The surface this binder covers is one helical face of hemerythrin, from Comamonadaceae. Its middle is greasy, built from leucine, phenylalanine, proline and alanine, and its edges carry arginines, a lysine and glutamates. The hemerythrin family is known for helical bundles that hold a pair of iron atoms.

Target, hemerythrin: MAHQSLQIIRDEHKTLAAMLRALGRMIDRGPGDEPERYFDVMRATLFYIDEFPERQHHPKESLLLFPQLLRVAPQCQEVLQRLEKDHAGSERAVRELQHLLLGWELVGDSRRQTFEDAARHYLDLYLRHMQLEDAEVLPLAEQVLSDADWRALDAAFATNCDPLSGKYPRDPVYDRLFTRIARDAASH

Starting binder, a nanobody: QVQLVEYGGGSVQAGGYLRLSCVASGSTVSNLFMGWYRQAPGKERELVASILLDGTTFYADSVKGRFTISRDNAKNTVYLQMNSLKPEDTAVYYCAALSGDPSVRFYWGQGTQVTVSS

The predicted pose of the binder on its target:
Amino acid sequence: MAHQSLQIIRDEHKTLAAMLRALGRMIDRGPGDEPERYFDVMRATLFYIDEFPERQHHPKESLLLFPQLLRVAPQCQEVLQRLEKDHAGSERAVRELQHLLLGWELVGDSRRQTFEDAARHYLDLYLRHMQLEDAEVLPLAEQVLSDADWRALDAAFATNCDPLSGKYPRDPVYDRLFTRIARDAASH
Amino acid sequence: QVQLVEYGGGSVQAGGYLRLSCVASGSTVSNLFMGWYRQAPGKERELVASILLDGTTFYADSVKGRFTISRDNAKNTVYLQMNSLKPEDTAVYYCAALSGDPSVRFYWGQGTQVTVSS
């Protein structure tokens, strides 16, 4: 049985994973001979992550998906608690990355390694976080949630969708910015 | 549109208690999925508790056993009973709501300060 919210969650995970991997490749290559463009794309990427996954995607899980699952599958309590800790930690981590990037840009290359180390750590943790959700949480939800649960999830995840996933209503405020991020990440 | 207003914040000694309430109002308040977040200075905003319409709850580990979330659906109000308060519970507490209506967004209250003195 196909559920709209399940597909949206999987699409948003795929989009964020592709973005994080592209960010990793940019870090590996460095700014090259276009440092202003490099910093612009990095700032835009961190802004996107803070604006959408952190502010929109995670609360839908915390306020709706996780309590729904705990109601009917209480054995998942520990994995849900771990995922919720990851959500709190990832919000702080992306804000820290924004500060570290500004430090590298304004103070100079003495700050570069600190930013790159923190960014690589964040990428690894967030990719593993999404893998855990995809492997353990979403299949269980598909198996155990009721039709009423799915109607509530479908309604919630259809709102404020990730503009980069492209499948659901877009927020035109961010279209130009995210198009540039996707194009630059793909070319590098 | 949904508006959320928090009440009940204040200062209390460690070991004390407070009860927060969050009143939801607006044109579309049925089927709200509600919860409480908190943010201490210099820290990330974290989920404290959430509650479904049928009363099913989810708690952060840091508050489990000490805090109780409840709701009065007739009043569109969610409560957070905070017992055995610790200085590390000092934060701004925010009510949050998620509507099942596709035309509405995730909503935050303005927050209420809770200060726990040692």
């Amino acid at each position: 049985m196909a559920h709209q919210s399940l597909q949206i969650i999987r699409d948003e995970h795929k989009t964020l994973a592709a973005m994080l991997r592209a960010l990793g490749r940019m870090i590996d290559r460095g700014p090259g001979d276009e440092p202003e463009r490099y910093f612009d794309v990095m700032r835009a990427t961190l802004f996107y992550i803070d604006e959408f996954p952190e502010r929109q995607h995670h609360p839908k899980e915390s306020l709706l998906l996780f309590p729904q699952l705990l109601r009917v599958a209480p054995q998942c309590q520990e994995v849900l608690q771990r995922l919720e800790k990851d959500h709190a930690g990832s919000e702080r981590a992306v804000r820290e990355l924004q500060h570290l990037l500004l430090g590298w840009e304004l103070v100079g290359d003495s700050r570069r390694q600190t930013f790159e180390d923190a960014a690589r750590h964040y990428l690894d943790l967030y990719l593993r976080h999404m893998q855990l959700e995809d492997a353990e949480v979403l299949p269980l939800a598909e198996q155990v949630l009721s039709d009423a649960d799915w109607r509530a999830l479908d309604a919630a995840f259809a709102t404020n969708c990730d503009p980069l996933s492209g499948k659901y209503p877009r927020d035109p405020v961010y279209d130009r910015l995210f198009t540039r991020i996707a194009r630059d990440a793909a070319s590098h | 549109q949904v508006q959320l207003v928090e009440y009940g914040g204040g200062s209390v000694q460690a070991g004390g208690y407070l009860r927060l309430s969050c009143v939801a109002s607006g044109s579309t308040v049925s089927n709200l999925f509600m919860g409480w977040y908190r943010q201490a200075p210099g820290k990330e905003r974290e989920l404290v508790a959430s509650i479904l319409l049928d009363g099913t709850t989810f708690y952060a580990d840091s508050v489990k056993g000490r805090f109780t979330i409840s709701r009065d659906n007739a009043k569109n109000t969610v409560y957070l009973q905070m017992n055995s308060l610790k200085p590390e519970d000092t934060a701004v507490y925010y009510c949050a709501a998620l509507s099942g209506d596709p035309s509405v967004r995730f909503y935050w209250g303005q927050g209420t300060q809770v200060t726990v003195s040692s």

Residues are numbered sequentially along each chain, not by an antibody scheme. Nobody has measured an affinity here: the structures, the contacts and the binding outcomes are all computed predictions.

In the starting model, the binder's F58 (CDR2) sits on the target's P67, L70 and L80, and L52 (CDR2) covers L64, P67 and Q68. F33 (CDR1) reaches L64 and A152, while F106 (CDR3) lies on P59 and L63. Around them, binder D54 forms a salt bridge with target R71, and framework E44 forms one with R92. Each trial below changes the running best, which at first is this starting design.

## Trial 1: T56L + G100A + P102N

Swapping T56 to leucine, G100 to alanine and P102 to asparagine is predicted to impair binding severely, so the running best stays put. T56, in CDR2, rests on the target's R71. G100 and P102, in CDR3, only graze A155 and T159. With the swaps, the model no longer places the binder reliably. A greasy leucine may suit the charged R71 poorly, but the three swaps can't be separated.

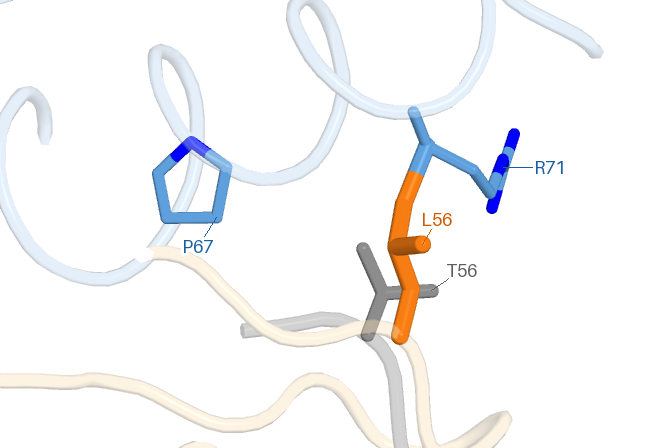
Close-up of T56L, with the old side chain in gray, the new one in orange and the target's P67 and R71 in blue. The close-ups each come from a single predicted structure, whose polar contacts are dashed; a bond that most other predictions lack is treated as absent in the text.

## Trial 2: S50Y

Here S50 in CDR2 becomes tyrosine, and the swap is predicted to be strongly deleterious; it isn't carried forward. The serine is small. Its side chain hydrogen-bonds to the backbone of target S62, and it also touches L63. No dependable pose survives the change. The likely reason is size: tyrosine is far bulkier than the serine that fits here.

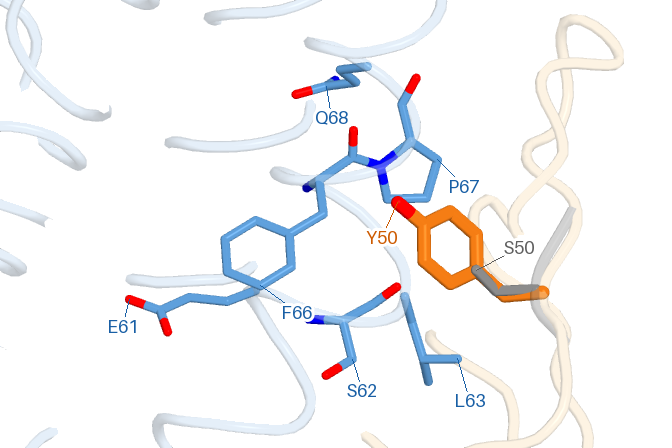
Close-up of S50Y laid onto the earlier design's pose, with the target's E61, S62, L63, F66, P67 and Q68.

## Trial 3: L98Y

L98, in CDR3, is swapped for tyrosine, which underperforms the running best by a wide margin in silico. The original leucine lies against target K60, and the tyrosine version has no contacts that can be read with confidence. A larger, ring-shaped side chain probably fits less well than the compact leucine. The starting design remains the one to beat.

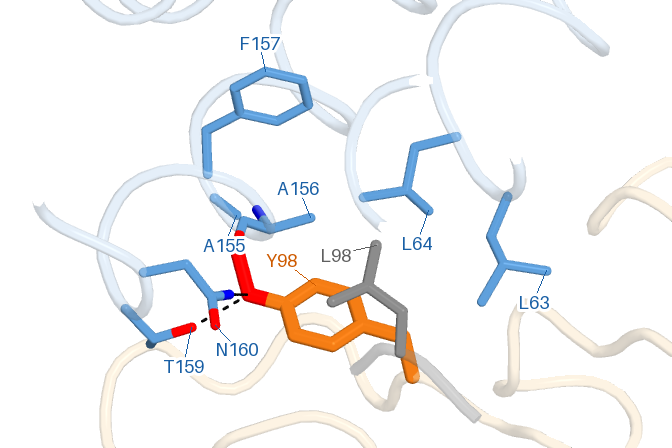
Close-up of L98Y, with the target's L63, L64, A155, A156, F157, T159 and N160.

## Trial 4: T57L + L98E + F106P

This trial puts leucine at T57, glutamate at L98 and proline at F106, and together they are expected to reduce affinity drastically. The running best is unchanged. T57 (CDR2) only skims target L70, L98 lies on K60, and F106 (CDR3) covers P59 and L63. On paper, glutamate could pair with the positive K60, yet the model finds no reliable arrangement. Losing the aromatic F106 may contribute, though nothing here isolates it.

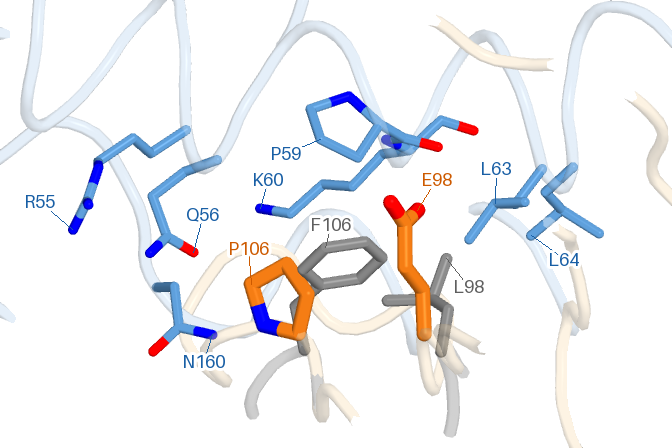
Close-up of L98E and F106P laid onto the earlier design's pose, with the target's R55, Q56, P59, K60, L63, L64 and N160.

## Trial 5: M34V + T56W + D101S

With M34 turned to valine, T56 to tryptophan and D101 to serine, the design is predicted to bind far worse, and the swaps are dropped. M34 (CDR1) makes slight contact with target L63, and D101 (CDR3) does the same with T159. T56 is the one with a real contact, on R71. The modelled interface becomes unreadable. Tryptophan's bulk beside R71 is a plausible culprit, but an unproven one.

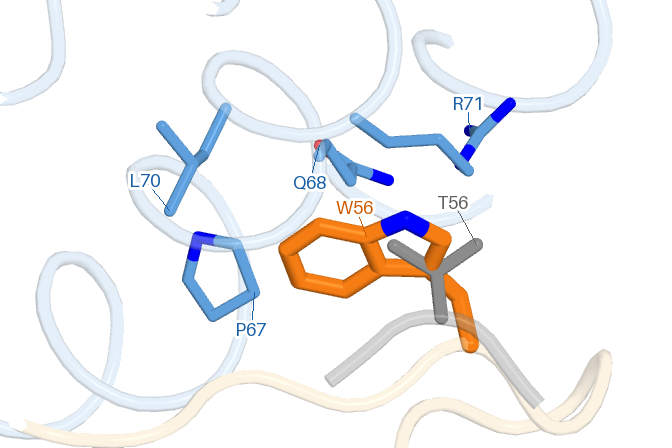
Close-up of T56W, with the target's P67, Q68, L70 and R71.

## Trial 6: L52W + A97I + R105N

L52 goes to tryptophan, A97 to isoleucine and R105 to asparagine; in silico the trio falls far short of the running best, which stands. L52, in CDR2, covers the target's L64, P67 and Q68. The two CDR3 residues have only faint contacts, A97 with L63 and R105 with N160. None of this is confidently retained. Both L52W and A97I add bulk, which may crowd the interface, but the trial can't say which swap matters.

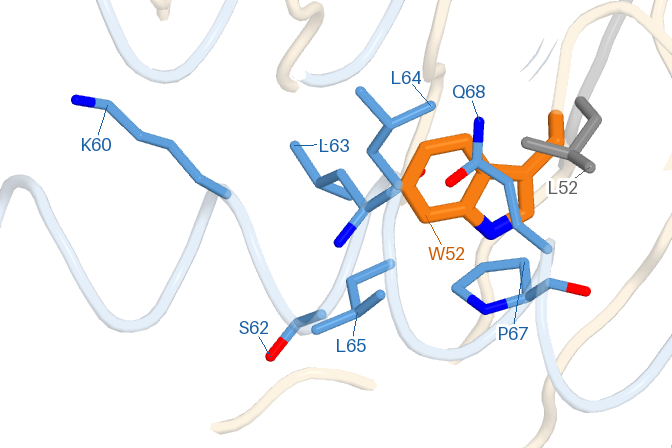
Close-up of L52W laid onto the earlier design's pose, with the target's K60, S62, L63, L64, L65, P67 and Q68.

## Trial 7: F33Y + P102G + F106S

Now F33 becomes tyrosine, P102 glycine and F106 serine, and the combination is predicted to improve binding by a large margin. All three carry forward. Y33 (CDR1) keeps L64 but gives up A152. G102 (CDR3) lightly touches A155 as well as T159. S106 (CDR3) gives up L63 and keeps P59, while its side chain gains a hydrogen bond to the backbone of target R55. Elsewhere, F58 loses its contact with Q81 and K64 its hydrogen bond to Q77. The new S106 bond may help, but no variant shows which swap earns the gain.

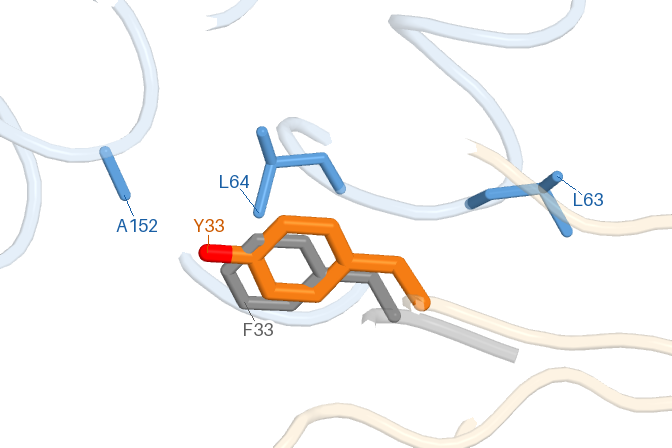
Close-up of F33Y, with the target's L63, L64 and A152.

## Trial 8: V104T

V104, in CDR3, is swapped for threonine, and the change is predicted to be beneficial. It joins the running best. The valine sits on the target's C161; the threonine, nearly the same size, rests on T159 instead. Since the swap mainly trades a greasy group for a polar one, the gain may come from better-matched polarity beside T159.

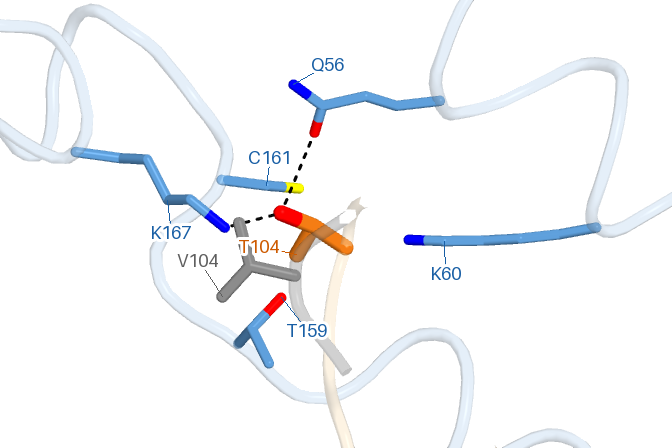
Close-up of V104T, with the target's Q56, K60, T159, C161 and K167.

## Trial 9: T56G

T56 returns, this time losing its side chain to glycine, and the design outperforms the running best in silico. The swap is kept. The contact with target R71 disappears, leaving G56 with a faint touch on P67, and L98 also loses its contact with L63. Fewer contacts with a better prediction looks odd, but a side chain at 56 may simply crowd R71. That reading also fits the poor showing of the trials with leucine and tryptophan here.

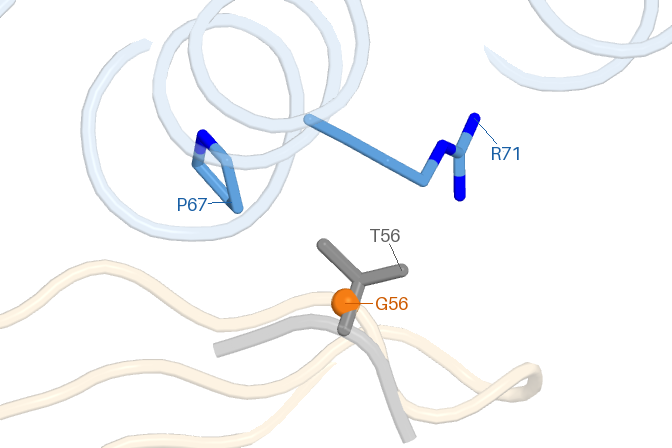
Close-up of T56G, with the target's P67 and R71.

## Trial 10: S103G

Replacing S103 in CDR3 with glycine is predicted to be neutral, so the running best keeps its serine. S103 only brushes target T159. G103 makes a backbone hydrogen bond to that same residue, yet the prediction barely moves. The contacts don't explain why the extra bond brings no gain.

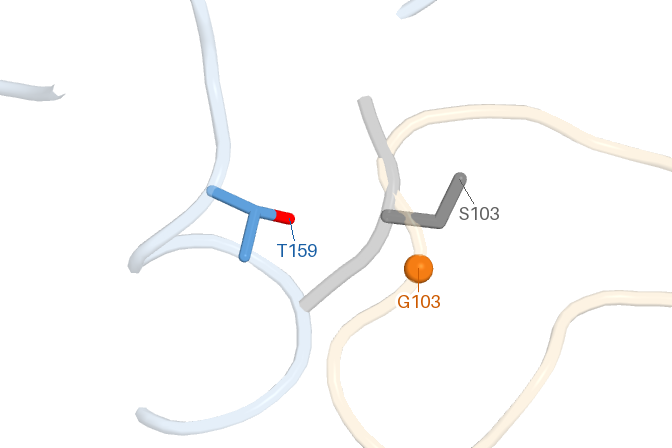
Close-up of S103G, with the target's T159.

## Trial 11: Y59Q + D101I + T104K

Y59 changes to glutamine, D101 to isoleucine and T104 to lysine, a set expected to reduce affinity sharply. The running best holds. Y59 (CDR2) hydrogen-bonds through its backbone to target Q81, D101 has no steady contact, and T104 rests on T159. The model can't settle on a pose with the swaps in place. Lysine's length and charge may not suit the spot that threonine fills, though the other two swaps could matter as much.

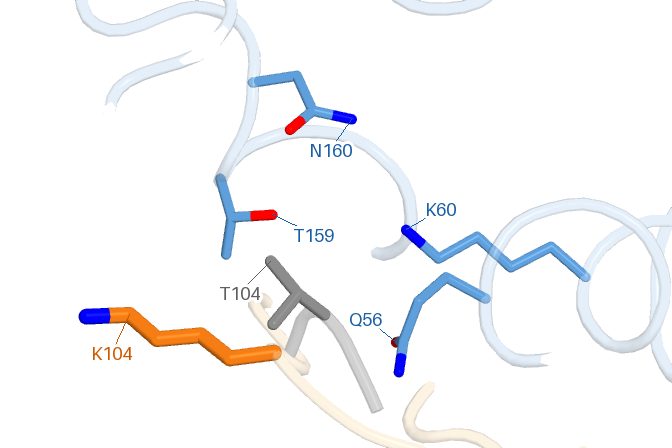
Close-up of T104K laid onto the earlier design's pose, with the target's Q56, K60, T159 and N160.

## Trial 12: F58D

F58, in CDR2, is swapped for aspartate, and the result is predicted to be severely deleterious. Nothing is carried forward. In the running best, this phenylalanine is buried against the target's F66, P67, L80 and E84. The variant loses any trustworthy interface. A negative charge is a poor match for that greasy patch, which is the likely reason.

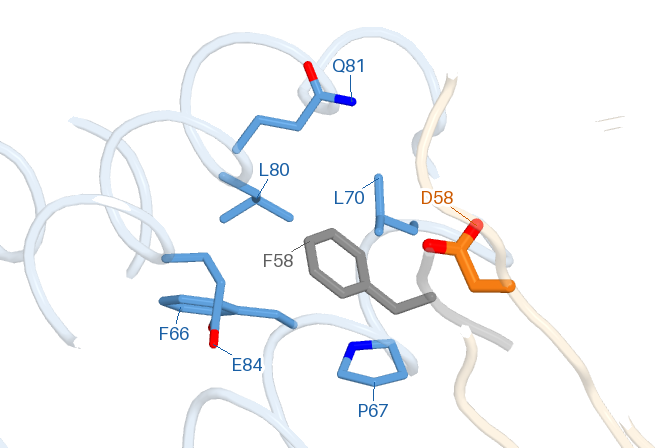
Close-up of F58D, with the target's F66, P67, L70, L80, Q81 and E84.

## Trial 13: Y33L + D54W + T104Y

Leucine at Y33, tryptophan at D54 and tyrosine at T104 together underperform the running best badly in silico, and it stays as it was. Y33 lies on target L64, D54 (CDR2) holds its salt bridge with R71, and T104 sits on T159. After the swaps, none of these contacts can be relied on. Tryptophan can't replace D54's negative charge, so losing the salt bridge is a reasonable suspect, but only one of three.

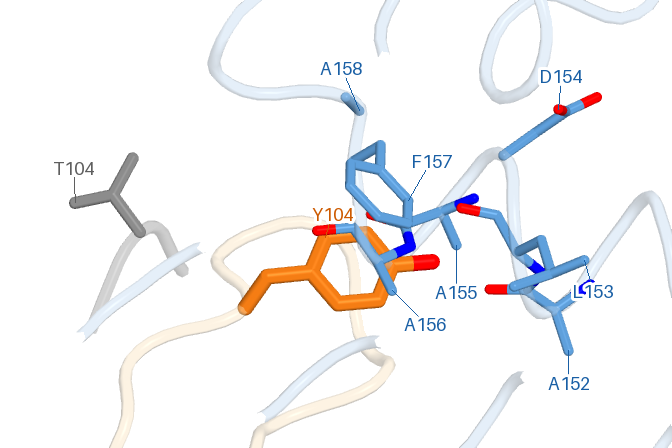
Close-up of T104Y laid onto the earlier design's pose, with the target's A152, L153, D154, A155, A156, F157 and A158.

## Trial 14: G100T

G100, in CDR3, becomes threonine, with no meaningful change in predicted binding; the running best keeps glycine. Either residue just grazes target A155. Some contacts do slip elsewhere: L47 from S62, F58 from F66 and L98 from L64. Why those losses cost nothing isn't clear from the contacts.

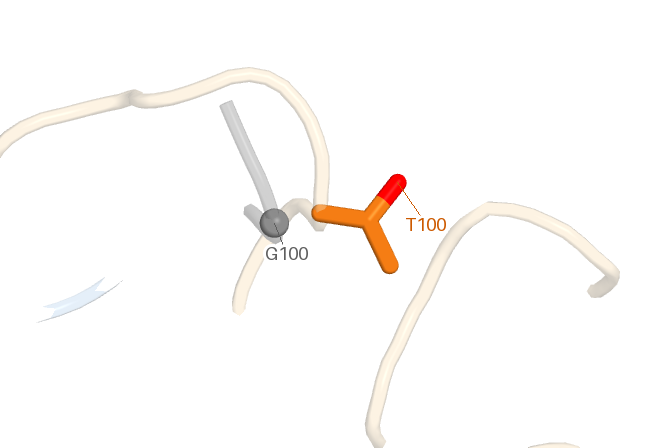
Close-up of G100T, where no target residue is close enough to be drawn.

## Trial 15: L52R + F58S + G102N

Arginine at L52, serine at F58 and asparagine at G102 are jointly predicted to impair binding heavily, and all three are set aside. L52 covers L64, P67 and Q68 on the target, F58 fills the patch around F66, P67 and L80, and G102 only skims A155 and T159. The modelled pose is no longer dependable. Two greasy CDR2 anchors turn polar or charged at once, which probably hurts, though the shares can't be divided.

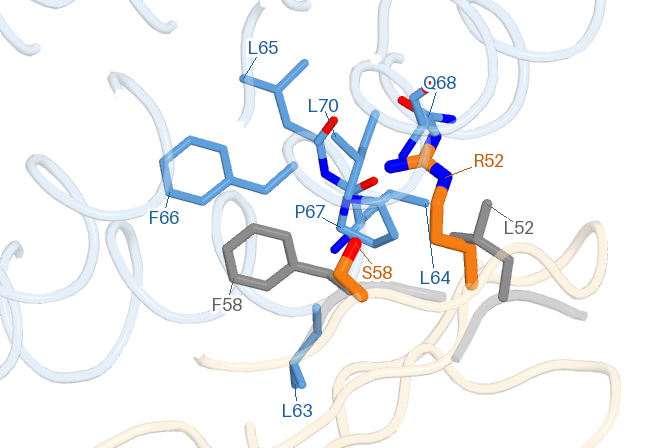
Close-up of L52R and F58S laid onto the earlier design's pose, with the target's L63, L64, L65, F66, P67, Q68 and L70.

## Trial 16: N31T

N31, in CDR1, is swapped for threonine, and predicted affinity stays level, so the asparagine remains. Neither residue has a steady contact with the target. That fits the flat result: a modest polar swap away from the interface has little to disturb.

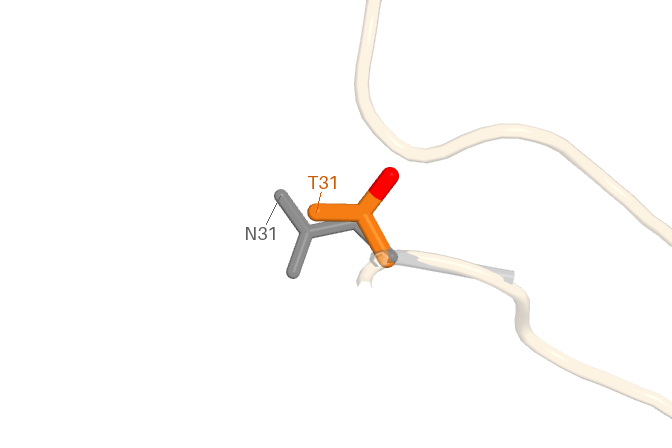
Close-up of N31T, where no target residue is close enough to be drawn.

## Where the design ends up

The overall best is the running best from trial 9: the start plus F33Y + T56G + P102G + V104T + F106S. It is predicted to bind far better than the start.

Final binder: QVQLVEYGGGSVQAGGYLRLSCVASGSTVSNLYMGWYRQAPGKERELVASILLDGGTFYADSVKGRFTISRDNAKNTVYLQMNSLKPEDTAVYYCAALSGDGSTRSYWGQGTQVTVSS

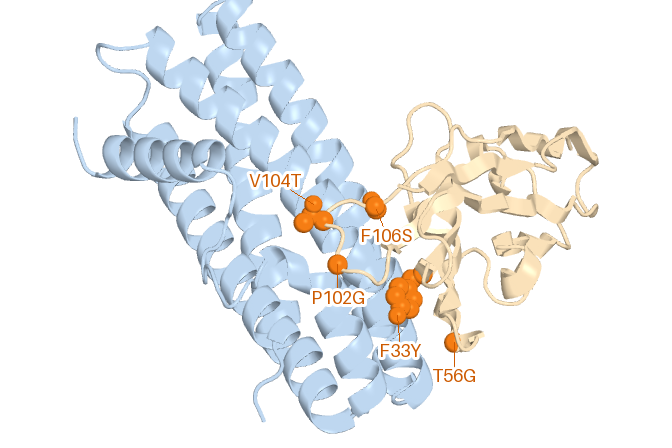
The whole final complex, with the target in pale blue, the binder in pale orange and the side chains that differ from the start as orange spheres.

## What this target wants from a binder

The predictions favor a greasy CDR2 core. F58 belongs against F66, P67 and L80, where aspartate alone is heavily penalized. L52 looks similar, but its tryptophan and arginine versions were only tried alongside other swaps. S50 should stay small, keeping its side-chain bond to the backbone of S62. At 56, glycine is favored, and bulk next to R71 is best avoided.

Charge belongs at the edges. In the final model, D54 pairs with R71 and R45 with E91, while E44 lies against R92. The framework pair was never varied, and D54 only within a group, so their value is inferred from contacts.

In CDR3, L98 should stay a compact, greasy residue: tyrosine alone fails, and glutamate fails in company. Position 104 favors threonine over valine, while lysine and tyrosine appear only in failed groups. Y33, G102 and S106 are favored as a set, with no way to rank them, and S106's bond to R55 is absent from the final model, where it keeps only P59. Positions 31, 100 and 103 tolerate the single swaps tried, so they offer freedom more than affinity.